The target is a WYL domain-containing protein from Bacillaceae, or possibly one domain of it. Its binding site lies mostly on beta strands, where hydrophobic side chains sit among polar ones and exposed backbone.

Target sequence: MNSTFKCCLEQQTPVEIIYLAANGHITQRTILIKGINGHTVRARCLLRNQERTFKLNHILAARMVKGRRTESA

Starting binder, a 93-residue minibinder: MSEEEKELLEELKELAKEAKKAAKKGSKEAKEFAEALEELVDVAEKWSKKKKLKGKGLKLFKEFLSMGKQFMKNPDKSADLFRQAVKNVKKLL

The binder's helix 3 lies along target Asn23 to Gln28, and helix 4 along target Leu60 to Arg63, with both reaching Ile18. Every structure and outcome here comes from computer prediction, not experiment. Each step mutates the reference, the best design so far.

## Step 1: L60M and N88F

Together, L60M and N88F are predicted to bind worse, so the starting design remains the reference. Binder Met60 keeps leucine's contact with target Ile26 and adds Leu20. Phe88 lies against target Asn57 and Leu60, but cannot make asparagine's hydrogen bond to the Leu60 backbone, a plausible cost.

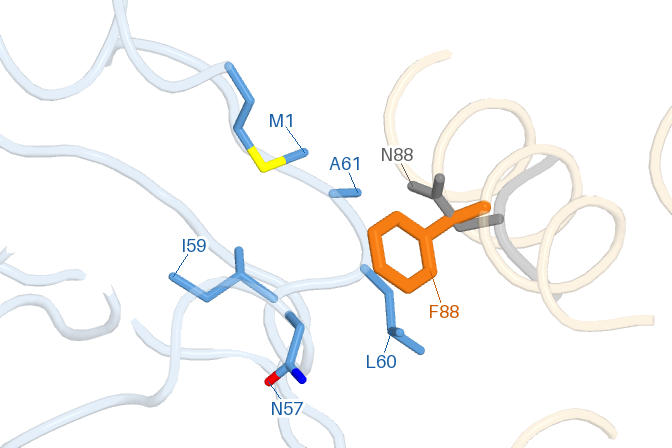
N88F near target Asn57 and Leu60, with the old side chain gray, the new one orange and target residues blue. Each close-up shows one of several predicted models, with close polar atoms joined by dashes; a bond that most other predictions lack is treated as absent in the text.

## Step 2: L81H and Q84I

L81H with Q84I gives a large predicted loss and is discarded. In the reference's helix 4, Leu81 nestles against target Glu16 and Ala61 to Arg63, while Gln84 hydrogen-bonds to the Ala62 backbone. The mutant cannot be placed reliably, perhaps because histidine suits that niche poorly or isoleucine cannot form the bond.

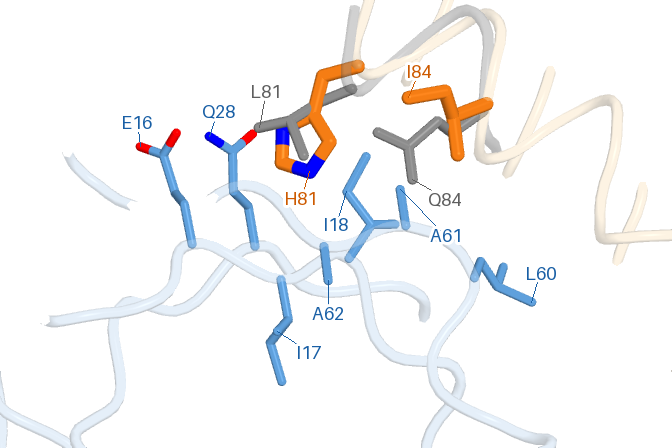
L81H and Q84I near target Glu16, Ala61 and Ala62.

## Step 3: D80E

D80E leaves predicted binding about the same and is not kept. Both acidic side chains only graze target Arg63, so the extra length adds nothing evident.

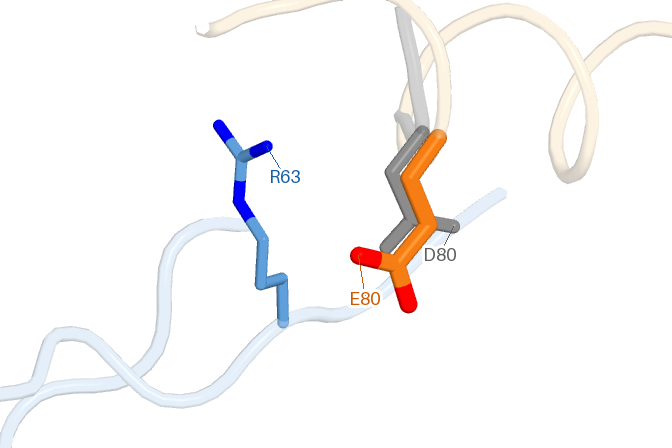
D80E beside target Arg63.

## Step 4: E63R

E63R is predicted to bind worse and is dropped. Binder Glu63, on helix 3, rests against target His25 and Ile26, hydrogen-bonding to His25 and the Ile26 backbone. Arginine retains the Ile26 interactions but loses His25, which probably prefers an acidic partner.

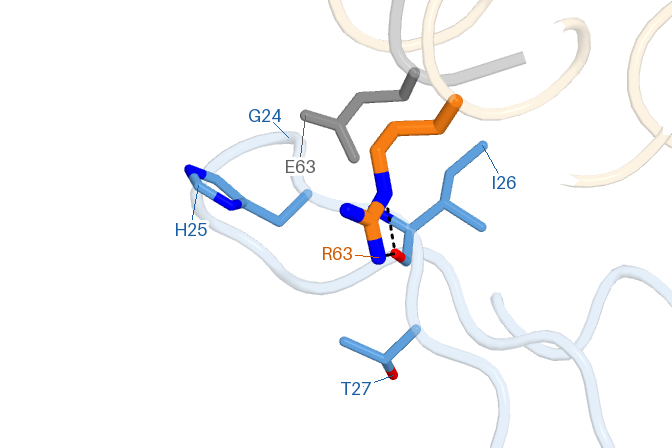
E63R beside target His25 and Ile26.

## Step 5: M67I and S78Y

M67I and S78Y bring a predicted gain and become part of the reference. Binder Met67 sat against target Ile18 and Ile26, whereas the shorter isoleucine only brushes Ile26 and Gln28. Tyr78 trades serine's faint contact with target Arg63 for one with Gln28.

These light touches hardly explain the result. Elsewhere, binder Lys59 gains contact with target Gly24, and binder Leu60 with Leu20, so helix 3 may be seated better.

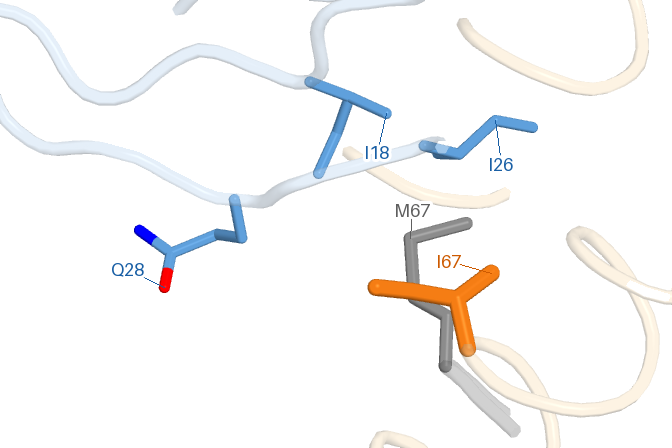
M67I among target Ile18, Ile26 and Gln28.

## Step 6: F71Y and Y78L

The pair F71Y and Y78L is predicted to bind far worse and is set aside. In the reference, Phe71 lies on target Ile18 and Tyr78 skims Gln28. With no trustworthy placement for the mutant, neither the added hydroxyl at 71 nor the lost ring at 78 can be singled out.

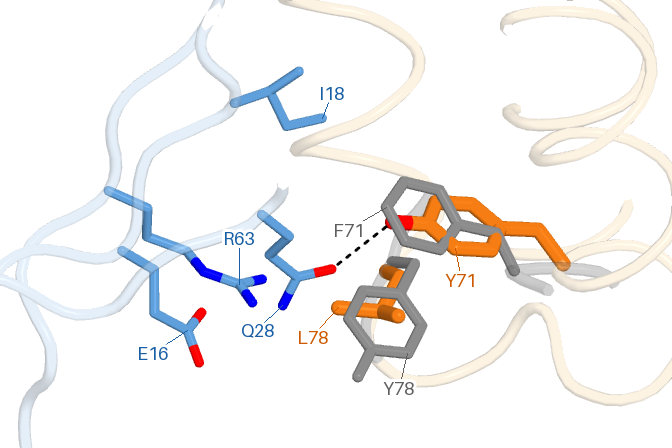
F71Y and Y78L near target Ile18, Gln28 and Arg63.

## Step 7: E63Y and N88F

A large predicted loss follows E63Y and N88F, and neither is kept. The binding arrangement is too uncertain to read. Binder Glu63 and Asn88 normally hydrogen-bond to the target backbone at Ile26 and Leu60, so swapping both for bulky rings may cost each helix an anchor.

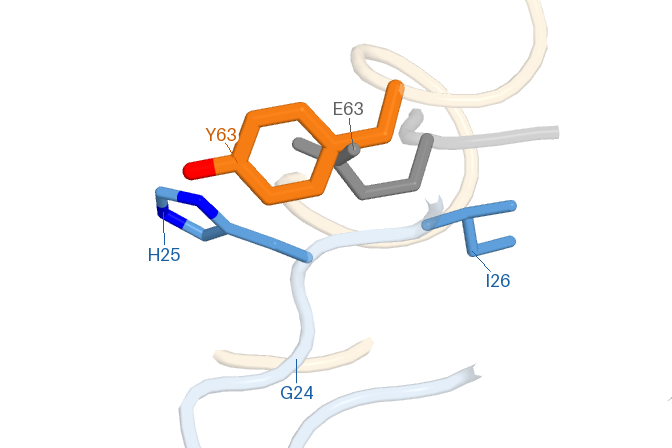
E63Y beside target His25 and Ile26.

## Step 8: E63N and F71M

Combining E63N with F71M is predicted to weaken binding, so the reference stands. Binder Asn63 still touches target His25 and Ile26, but without glutamate's hydrogen bonds. Met71 keeps the contact with target Ile18 and adds Gln28, while binder Phe64 slips off target Leu60. As with arginine, losing the His25 bond is a likely contributor.

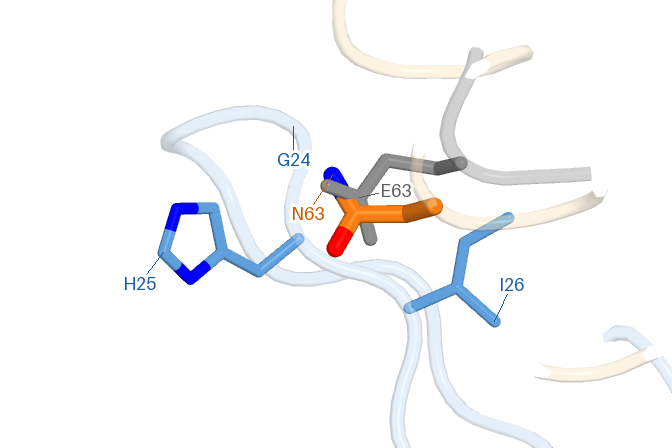
E63N beside target His25 and Ile26.

## Step 9: F64M and L92M

F64M with L92M is predicted to bind better, and both are carried forward. Binder Phe64 touched target Ile26 and Leu60, while methionine keeps only Ile26. Met92 now grazes target Leu20 and Leu60, where leucine had no consistent contact. Flexible methionines may fit this hydrophobic patch more comfortably, though their separate roles are unknown.

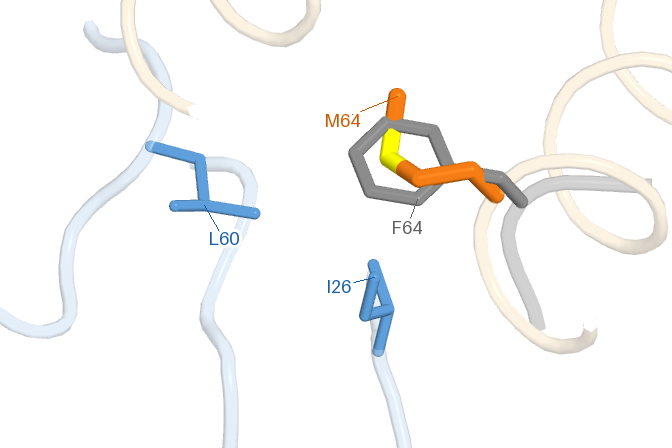
F64M near target Ile26 and Leu60.

## Step 10: Q84R and A85L

Q84R and A85L produce a large predicted loss and are abandoned. Binder Arg84 preserves the hydrogen bond to the target's Ala62 backbone but leaves Ala61. Leu85 adds target Ile18 to alanine's contact with Leu60.

Meanwhile, binder Leu60, Met64 and Asn88 lose their packing against target Leu20, Ile26 and Leu60, respectively. The added bulk may be wedging the surfaces apart.

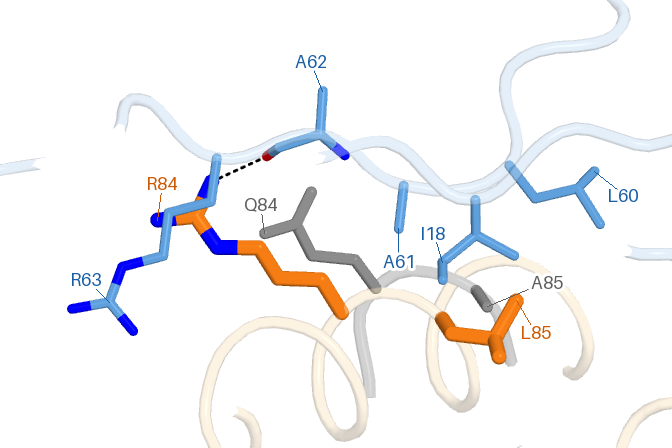
Q84R and A85L near target Ile18, Leu60, Ala61 and Ala62.

## Step 11: F71H

On its own, F71H yields a predicted gain and joins the reference. Binder Phe71 lay against target Ile18 and Gln28, and histidine exchanges that packing for a hydrogen bond to Gln28. A compact polar ring seems well matched to this amide. Binder Ile67 also settles onto target Ile26, and Asp80 forms a salt bridge with target Arg63, so the benefit may be spread out.

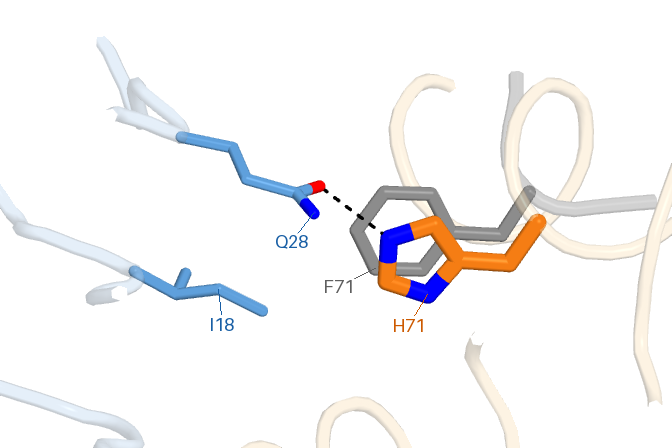
F71H beside target Ile18 and Gln28.

## Step 12: V89L

V89L is predicted to bind worse and is left behind. Both side chains only skim target Leu60, so the effect looks indirect. Across on helix 3, binder Leu60 shifts from target Leu20 to Ile26, Lys59 leaves Gly24, and Glu63 loses its packing against Ile26. New contacts with target Ile18 and Arg63 apparently do not compensate.

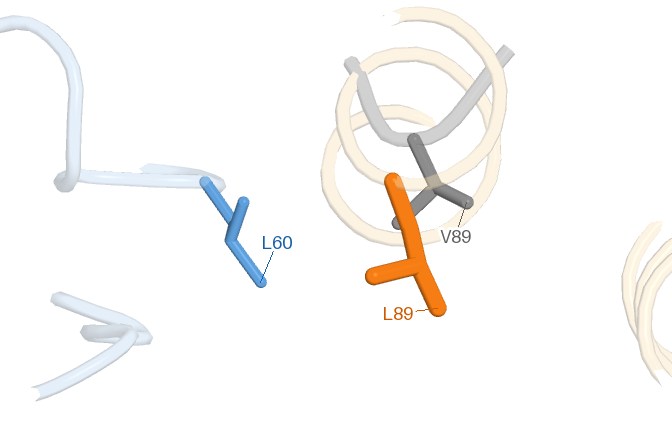
V89L near target Leu60.

## Step 13: L81M

With L81M, predicted binding is essentially unchanged, and the reference keeps leucine. Methionine retains leucine's partners and also reaches target Ile17 and Ile18, but binder Asp80 loses its salt bridge to Arg63. The two effects may cancel.

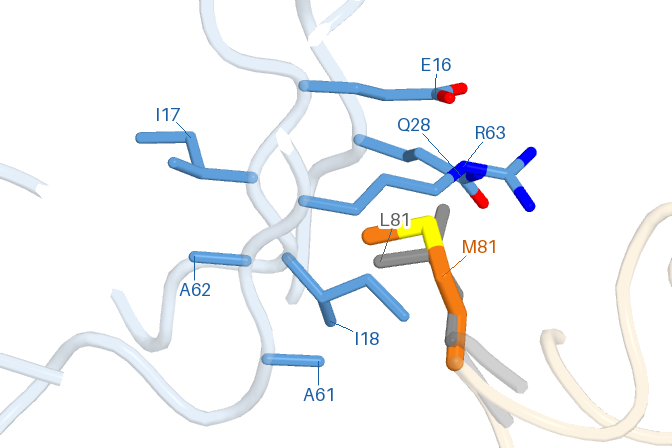
L81M among target Glu16, Ile17, Ile18 and Ala61 to Arg63.

## Step 14: L60K and L81M

L60K plus L81M makes no clear predicted difference, and neither is adopted. Binder Lys60 keeps target Leu20 and adds Ile26, its hydrocarbon stem presumably standing in for leucine. Met81 again spreads further, now to target Gln28 as well. Against that, the Asp80 salt bridge disappears, and binder Lys77 approaches the like-charged target Arg63.

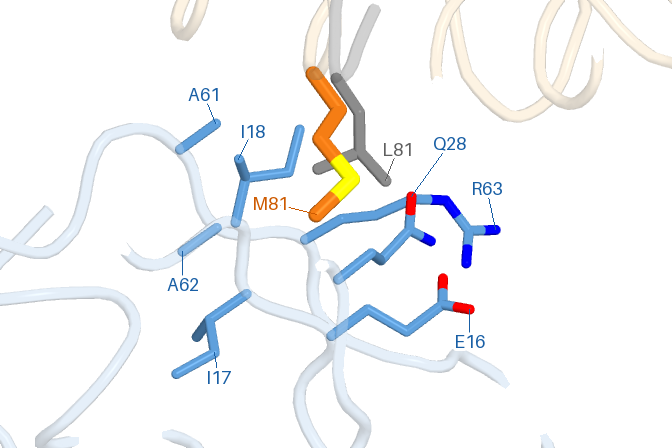
L81M with target Glu16, Ile18, Gln28 and Arg63.

## Step 15: Y78L and Q84P

The design with Y78L and Q84P is predicted to bind far worse and is not retained. Its position on the target is unresolved. Proline cannot make binder Gln84's hydrogen bond to target Ala62 and tends to disrupt helices. Tyr78 only brushes target Glu16, Gln28 and Arg63, yet Y78L also featured in step 6's large predicted loss, so it may matter too.

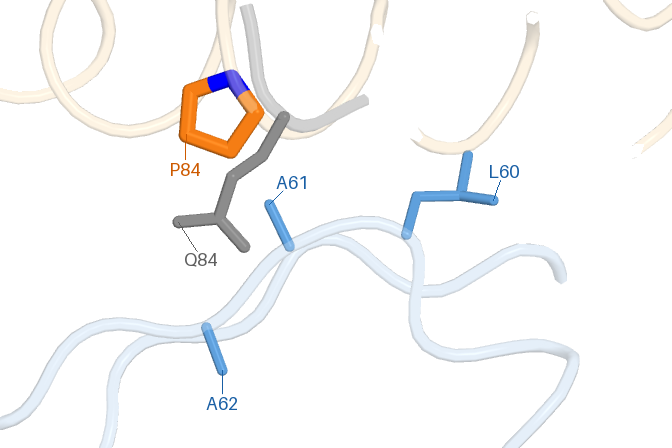
Q84P beside target Leu60, Ala61 and Ala62.

## Step 16: W47Y

W47Y is predicted to be neutral and is not taken up. Neither aromatic side chain, on the binder's helix 2, makes lasting contact with the target. Binder Met92 packs more closely against target Leu20, without evident benefit.

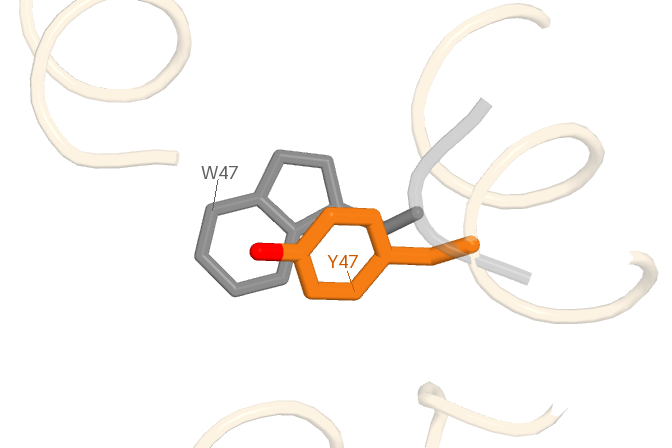
W47Y, with no target residue close enough to be drawn.

## The final design

The best design is the reference from step 11, carrying F64M, M67I, F71H, S78Y and L92M. It is predicted to bind far better than the start, with a confidently modelled interface.

Final sequence: MSEEEKELLEELKELAKEAKKAAKKGSKEAKEFAEALEELVDVAEKWSKKKKLKGKGLKLFKEMLSIGKQHMKNPDKYADLFRQAVKNVKKML

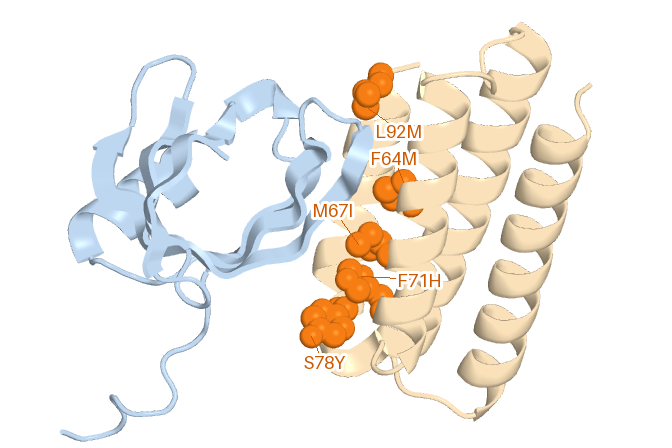
The final complex, with the target pale blue, the binder pale orange and side chains that differ from the start as orange spheres.

## What this target wants

The predictions favor hydrophobic packing held in register by hydrogen bonds. On helix 3, that means glutamate at 63 for target His25 and the Ile26 backbone, histidine at 71 for Gln28, and Lys59 for the Asn23 backbone. Medium-sized nonpolar residues at binder positions 60, 64 and 67 cover target Leu20 and Ile26, though lysine appears tolerated at 60.

On helix 4, the predictions favor leucine or methionine at 81, with Gln84 and Asn88 bonding to the target backbone at Ala62 and Leu60. Binder Lys77 and Asp80 engage target Arg63. Tyr78 and Met92 are worth keeping, although each arrived in a pair.

The predictions argue against replacing the binder's Glu63, Gln84 or Asn88, or enlarging its Ala85 or Val89, with only Glu63 and Val89 tested alone. Extra contact is not enough here, and it is best avoided when it comes at the expense of a hydrogen bond or the fit of neighboring residues.